# Designing a minibinder against a Saccharophagus degradans metal transport protein

The target is the periplasmic component/surface adhesin of an ABC-type metal ion transport system from Saccharophagus degradans.

Target sequence: MKRKYLLQAALLLSGLLCTPFSTAANAQEHGAHTHGEADVLIILESTSLFITLESPAVNLLGFEHAPHTNKQKQLAKEVVAKLQKAEHFFAITPACVLKNNSVDFPFELENTSTHHVSTNGNHTSKEHHHDVSLNVEWQCKRTKKLEIDIKIFEEFKGFNSITAQWIAFDRQNAAKLNKHNSVVILEPAQ

Starting binder sequence: MPSERRKRRFLRMAIKAARYIASRRGRGNRKALRRLRAILRRYAEFTGADFEEVEYAFEEILAAV

Folding the sequences together gives this model.
Amino acid sequence: MKRKYLLQAALLLSGLLCTPFSTAANAQEHGAHTHGEADVLIILESTSLFITLESPAVNLLGFEHAPHTNKQKQLAKEVVAKLQKAEHFFAITPACVLKNNSVDFPFELENTSTHHVSTNGNHTSKEHHHDVSLNVEWQCKRTKKLEIDIKIFEEFKGFNSITAQWIAFDRQNAAKLNKHNSVVILEPAQ
Amino acid sequence: MPSERRKRRFLRMAIKAARYIASRRGRGNRKALRRLRAILRRYAEFTGADFEEVEYAFEEILAAV
Repeated sequence: MKRKYLLQAALLLSGLLCTPFSTAANAQEHGAHTHGEADVLIILESTSLFITLESPAVNLLGFEHAPHTNKQKQLAKEVVAKLQKAEHFFAITPACVLKNNSVDFPFELENTSTHHVSTNGNHTSKEHHHDVSLNVEWQCKRTKKLEIDIKIFEEFKGFNSITAQWIAFDRQNAAKLNKHNSVVILEPAQ
Repeated sequence: MPSERRKRRFLRMAIKAARYIASRRGRGNRKALRRLRAILRRYAEFTGADFEEVEYAFEEILAAV
């Protein structure tokens, strides 16, 4: 005859007591919204297309601090080199001509040709994030519709969502993008 | 509609885009900057965003171009 009913009762009571305090899951949902998130601004003025992407460095590097090890420094250099090839991150239809590409990287690298950054200054508070900015300009043909597929989800696994805002054809729109819905369509009102 | 935090972030990103335009090699930087400011002013009017920081930033940027 097994006398384990007390153990079974204790497990049931323990399970019931833990359930009411599962509100920590909601706190975790809110606390993760900056990691894996980025912002995109898209502006079409006449035939000039401007795209600015701003991301916490952790989405690109896997860490939130200045690179310390040689491995981290090498990774940062490789990431910057990738970002300098903007055509790999934005597939634009119909095709546009790349005019300018600039990367604003928040950490000093040995060859800092793309970074002149003390804007994250020694005197900033702890709550400021180290952000990477990518700024790109194209010249496009005149069109009624321009499609932009944001490919950064394919290149960097650290991105979960992008809040996109765009201004084109005297309209402003916004959408939340992810790896399954990464296309922005610039078109006049119907 | 975007929150106050989202509006401020959007306009700050636009100022960074303006500084890039001002620093690039090429022609038409002043014209592009004036167009961008006009677009951002309309955004602020429609959303109720505070435009004062952007206005001061663009005056400084345009003076340097």

Every structure and binding outcome here comes from computation, not from experimental measurement.

## Round 1: A17T

A17, in the binder's first helix, has no steady contact with the target. Threonine is predicted to be helpful, and this design becomes the current lead.

The pose shifts: T17 touches target I43 and hydrogen bonds to target T52, while binder Y20 gains a hydrogen bond to target N100. Threonine's methyl and hydroxyl plausibly suit this partly nonpolar, partly polar strand surface.

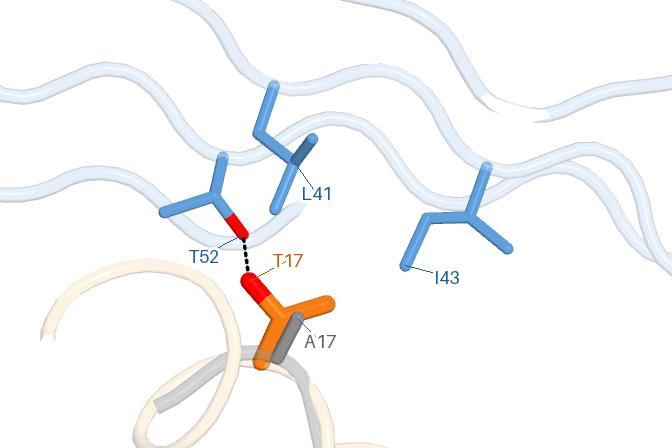
A17T near target L41, I43 and T52, with the old side chain gray, the new one orange and target residues blue. Here and below, any dashes link polar atoms that lie close in one sampled model; some don't hold up in repeat predictions, and the text doesn't count them.

## Round 2: R6F

Binder R6, early in the first helix, hydrogen bonds to target T163. Phenylalanine brings a large predicted loss, so the lead stays. No reliable pose emerges, perhaps because a rigid ring fits poorly where a flexible chain sat.

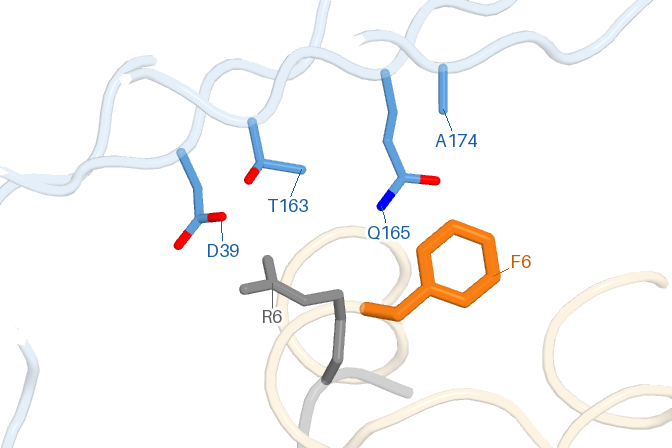
R6F near target D39, T163 and Q165.

## Round 3: R9L and R35V

Binder R9, in the first helix, forms a salt bridge with target D39. Binder R35, in the second, bridges to target E45 and D170. With both replaced, the modelled interface deteriorates sharply, and the pair is dropped.

The binder has no dependable placement. Neither nonpolar replacement can pair with an acid, though their separate effects are unknown.

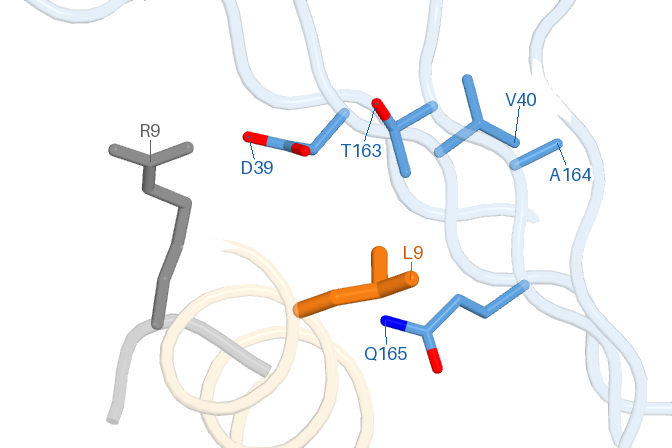
R9L near target D39, V40 and Q165.

## Round 4: R5Q

R5, in the binder's first helix, only grazes target E29. The glutamine variant is expected to be a much weaker binder and is discarded. Its pose is uncertain, a result that so slight a contact does not explain.

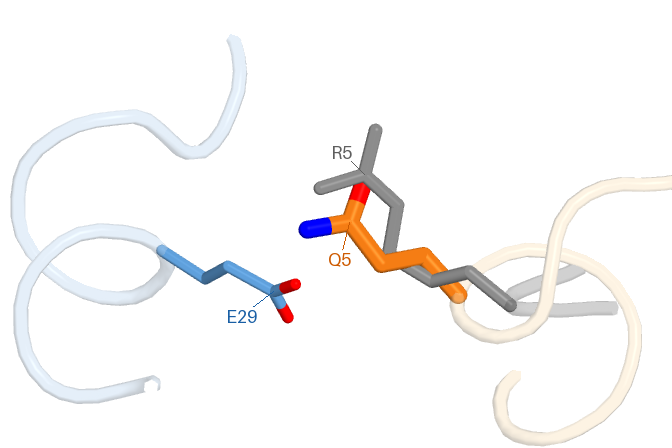
R5Q near target E29.

## Round 5: R6A

Alanine replaces binder R6, which hydrogen bonds to target T163. This is predicted to be very harmful, and the lead keeps its arginine. No credible pose is found; alanine may simply be too short to reach the target.

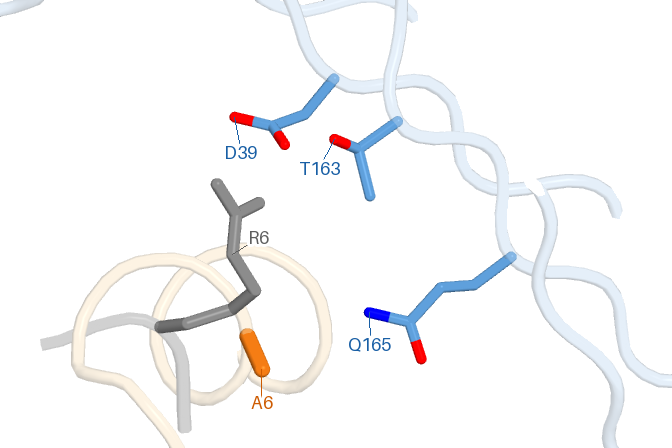
R6A near target D39, T163 and Q165.

## Round 6: R35N

This substitution changes only binder R35, the salt bridge partner of target E45 and D170. The result is a large predicted loss, and it is set aside.

The complex cannot be modelled with confidence. Asparagine is polar but short and neutral, which suggests that these acids call for reach, positive charge or both.

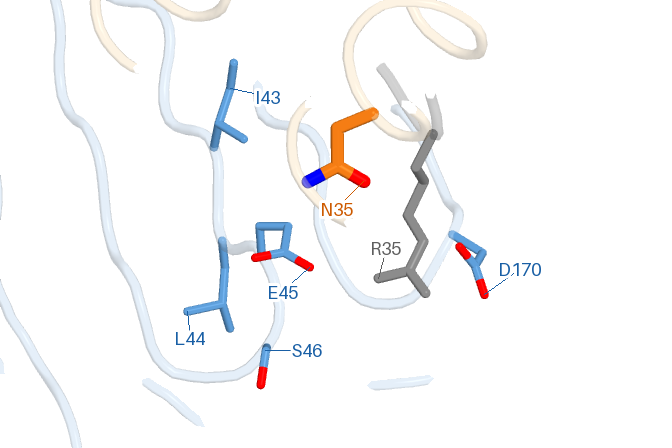
R35N near target E45, S46 and D170.

## Round 7: M13Y and R24Q

Binder M13, in the first helix, lies against target D39, V40, L41, T52 and E54. Binder R24, in the following loop, touches target N100 and forms a salt bridge with E137. The double variant is expected to be a far weaker binder, so neither change is kept.

No clear pose remains. Tyrosine could crowd methionine's site and glutamine gives up a charge pair, but either might be responsible.

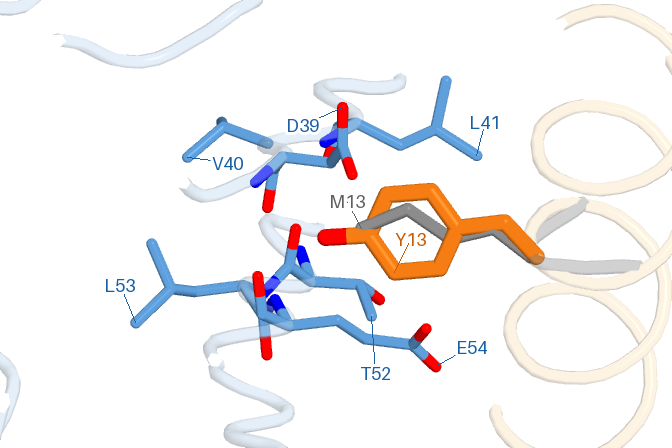
M13Y near target D39, V40, L41, T52 and E54.

## Round 8: Y20F

Y20, late in the binder's first helix, touches target F50, N135 and E137 and hydrogen bonds to N100. With phenylalanine, the modelled interface improves, giving a new lead.

The pose shifts, and F20 rests across target N100, N101, S102, N135, V136 and E137. Binder T17 picks up target F50, while binder M13 loses its contact with target E54. Shedding the hydroxyl may let the ring settle more fully against these strands.

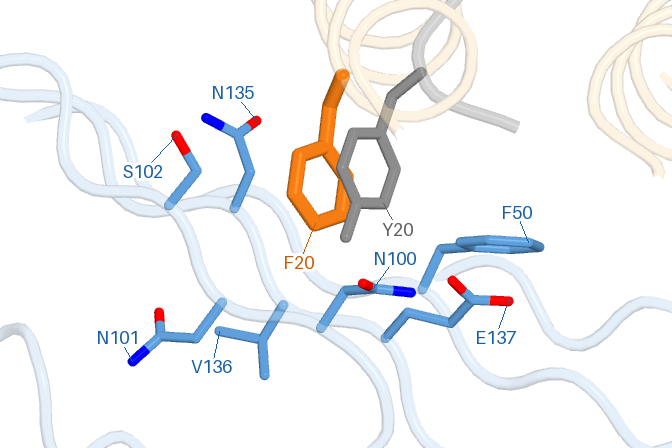
Y20F near target F50, N100, S102, N135 and E137.

## Round 9: R9K and R24Y

Binder R9 pairs with target D39, while binder R24 touches target N100 and pairs with E137. Together the substitutions are predicted to be harmless but no real advance, so the lead is unchanged.

K9 bridges to target D39 and E54, and Y24 keeps arginine's neighbors, now hydrogen bonding to E137. Binder R5 and R6 gain salt bridges to target E29 and D39, respectively. Similar interactions apparently stand in for the old ones.

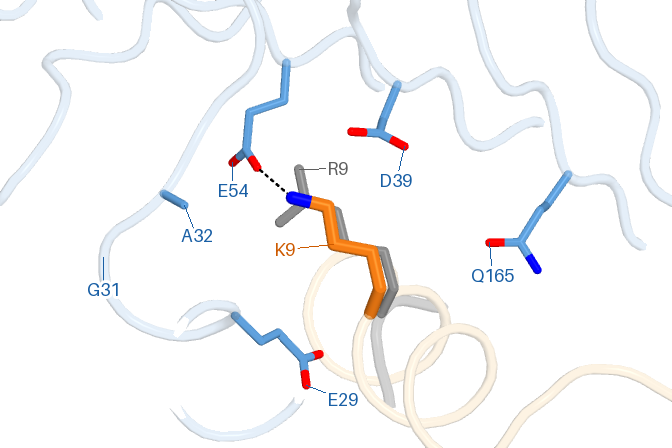
R9K near target E29, D39 and E54.

## Round 10: R6W

In the current lead, binder R6 lies against target Q165. Tryptophan is predicted to be very harmful and is not adopted.

W6 touches target T163 and Q165. Binder M13 gains target L53 and E54, but binder L36 loses target I43. These contacts hardly explain the size of the loss, although it echoes phenylalanine and suggests that rings suit position 6 poorly.

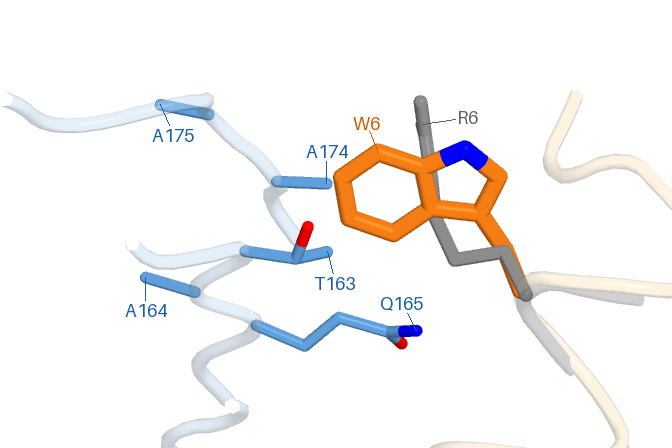
R6W near target T163, Q165 and A174.

## Round 11: P2S and R12F

Neither P2, at the binder's N-terminus, nor R12, in its first helix, contacts the target steadily. The modelled interface deteriorates badly when both change, and the lead stands. No trustworthy pose results, and the contacts offer no explanation.

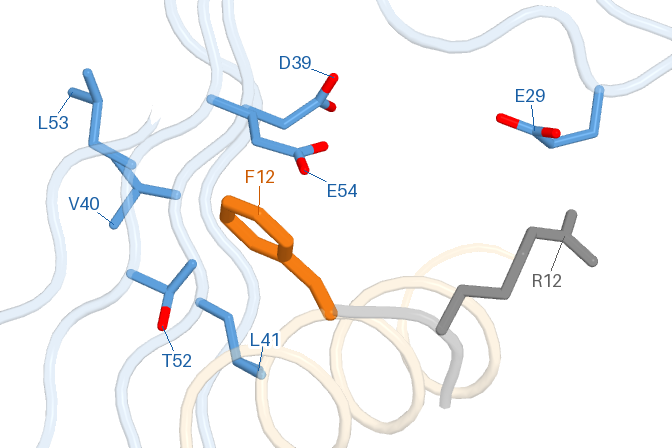
R12F near target E29, D39 and E54.

## Round 12: K16M

K16, in the binder's first helix, touches target T52 and forms a salt bridge with E54. Methionine produces a large predicted loss and goes no further.

The binder's position becomes uncertain. Methionine offers similar length without the charge, so the lost pairing with E54 is the likely cause.

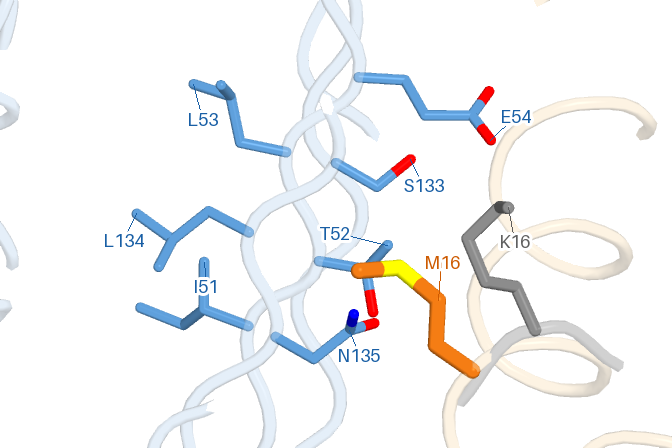
K16M near target T52, E54 and S133.

## Round 13: R9T

Threonine replaces binder R9, which lies against target D39 and pairs with its charge. This variant is expected to be a much weaker binder, so R9 remains.

It yields no reliable pose. Since lysine was tolerated in round 9, albeit alongside another substitution, a long, positive side chain seems to be what matters.

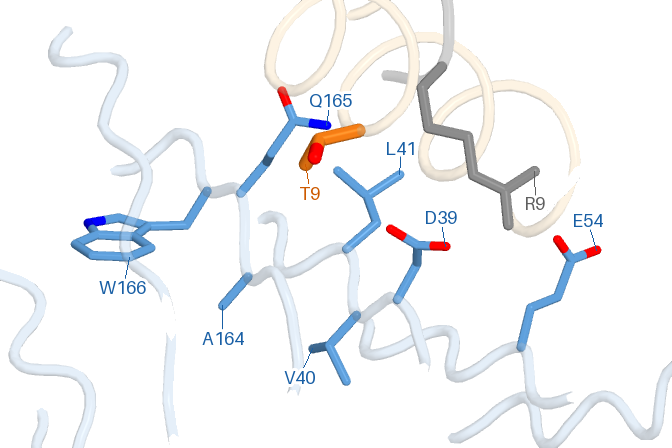
R9T near target D39, V40 and E54.

## Round 14: F10L and I21G

Both positions are in the binder's first helix: F10 covers target L41, Q165 and I167, and I21 meets target F50. The pair is predicted to be harmful and is left behind.

In a shifted pose, L10 retains only Q165 and G21 scarcely reaches F50. Binder F46 gains target Q172, while binder L36 loses target I43. Reduced hydrophobic coverage probably contributes, and glycine may loosen the helix, but the two effects cannot be separated.

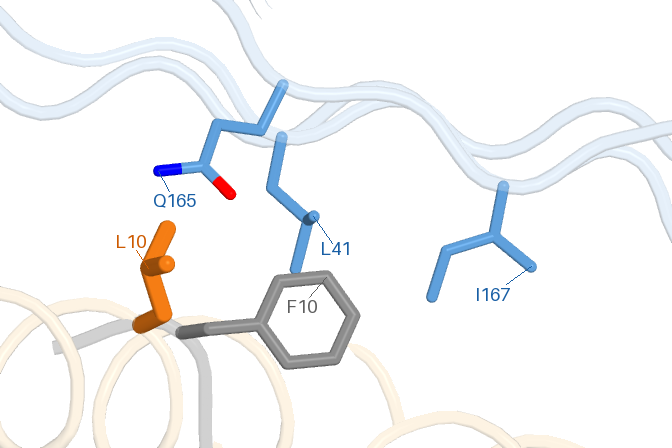
F10L near target L41, Q165 and I167.

## Round 15: A32K

A32, in the binder's second helix, makes no lasting target contact. Lysine delivers a predicted gain and joins the lead.

K32 hydrogen bonds to target S48 and lies along target F50. Its length probably closes a gap, with the carbon chain meeting the ring and the amine reaching the hydroxyl.

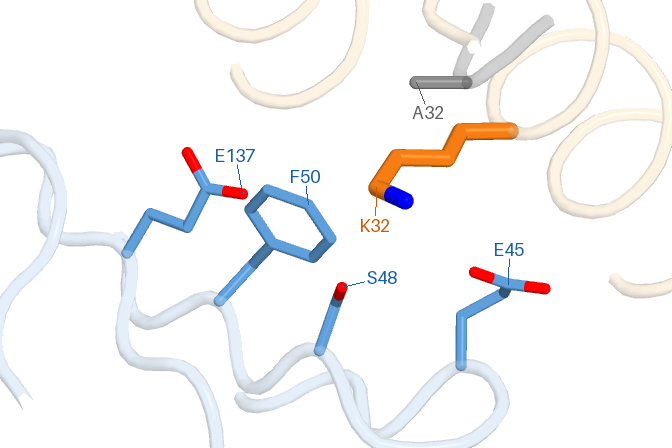
A32K near target E45, S48 and F50.

## Round 16: R6M and R9K

Binder R6 touches target Q165, and binder R9 now bridges to both target D39 and E54. With the two substitutions, the modelled interface improves, and both are carried forward.

M6 keeps the Q165 contact and adds a backbone hydrogen bond to it. K9 holds D39, while binder R12 takes up the bridge to E54. Methionine is long and flexible like arginine, which may be why it fits where alanine and the aromatics did not. Neither substitution was tried alone, so the gain belongs to the pair.

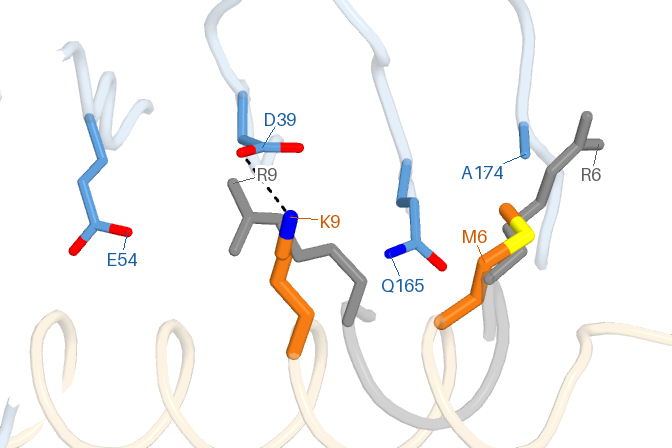
R9K and R6M near target D39, E54 and Q165.

## Round 17: A38E

A38, in the binder's second helix, has no consistent target contact. Glutamate is predicted to be harmless, with no clear benefit, and the lead keeps alanine. E38 also stays clear of the target, which likely explains the indifference.

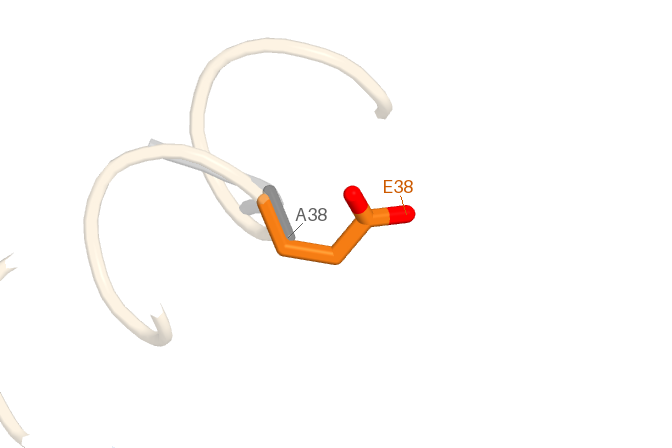
A38E, with no target residue close enough to draw.

## Round 18: A63E

A63, in the binder's third helix, makes no steady contact either. The modelled interface is essentially unchanged by glutamate, so the lead stays. E63 finds no partner, probably because it is too far from the target.

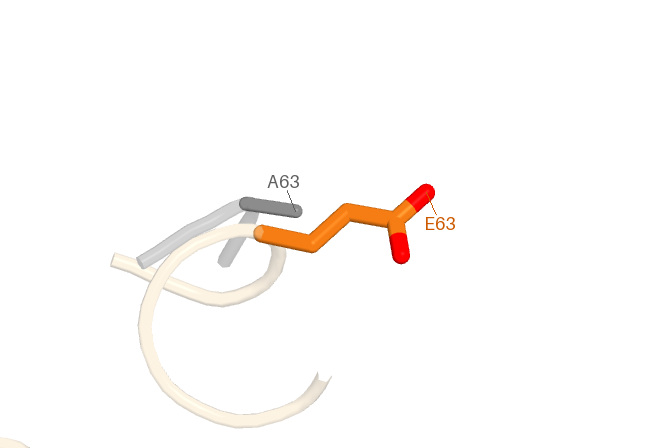
A63E, with no target residue near enough to show.

## The final design

The best design is the lead from round 16, carrying R6M, R9K, A17T, Y20F and A32K. It is expected to be a much stronger binder than the start, and its interface is predicted with confidence.

Final sequence: MPSERMKRKFLRMAIKTARFIASRRGRGNRKKLRRLRAILRRYAEFTGADFEEVEYAFEEILAAV

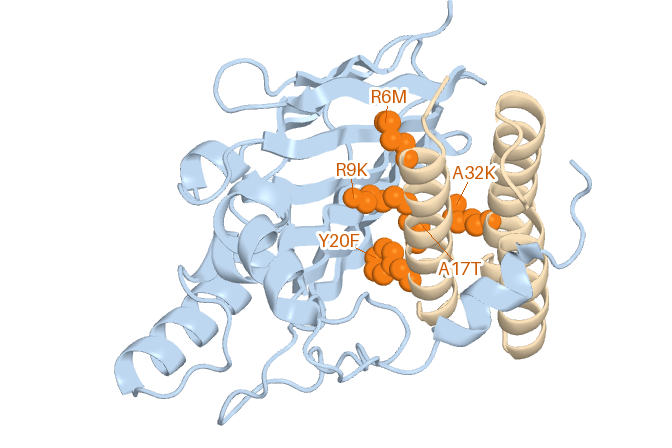
The final complex, with the target pale blue, the binder pale orange and side chains that differ from the start as orange spheres.

## What this target wants

The predictions favor two helices laid against the target's strands, with long, positive side chains meeting its acids. Binder K9 pairs with target D39, R12 and K16 with E54, R24 with E137, and R35 with E45. Single substitutions support this most directly at positions 9, 16 and 35; position 24 tolerates tyrosine, at least alongside R9K.

Between these charges, the models favor nonpolar coverage. Binder F10 and M13 meet target L41, I21 meets F50, L36 meets I43, and I39 and Y43 meet I167, though none was varied alone. The preferred details are a flexible methionine at binder position 6 beside target Q165, threonine at 17 to bond with T52, phenylalanine at 20 over the strands around N100 and N135, and lysine at 32 to reach S48 and F50.

The predictions argue against neutral replacements at binder positions 9, 16 and 35, alanine or aromatic rings at 6, and shrinking 10 and 21 together. Positions 38 and 63 accept glutamate, but having little contact does not guarantee tolerance: R5Q and the P2S/R12F pair both bring large predicted losses.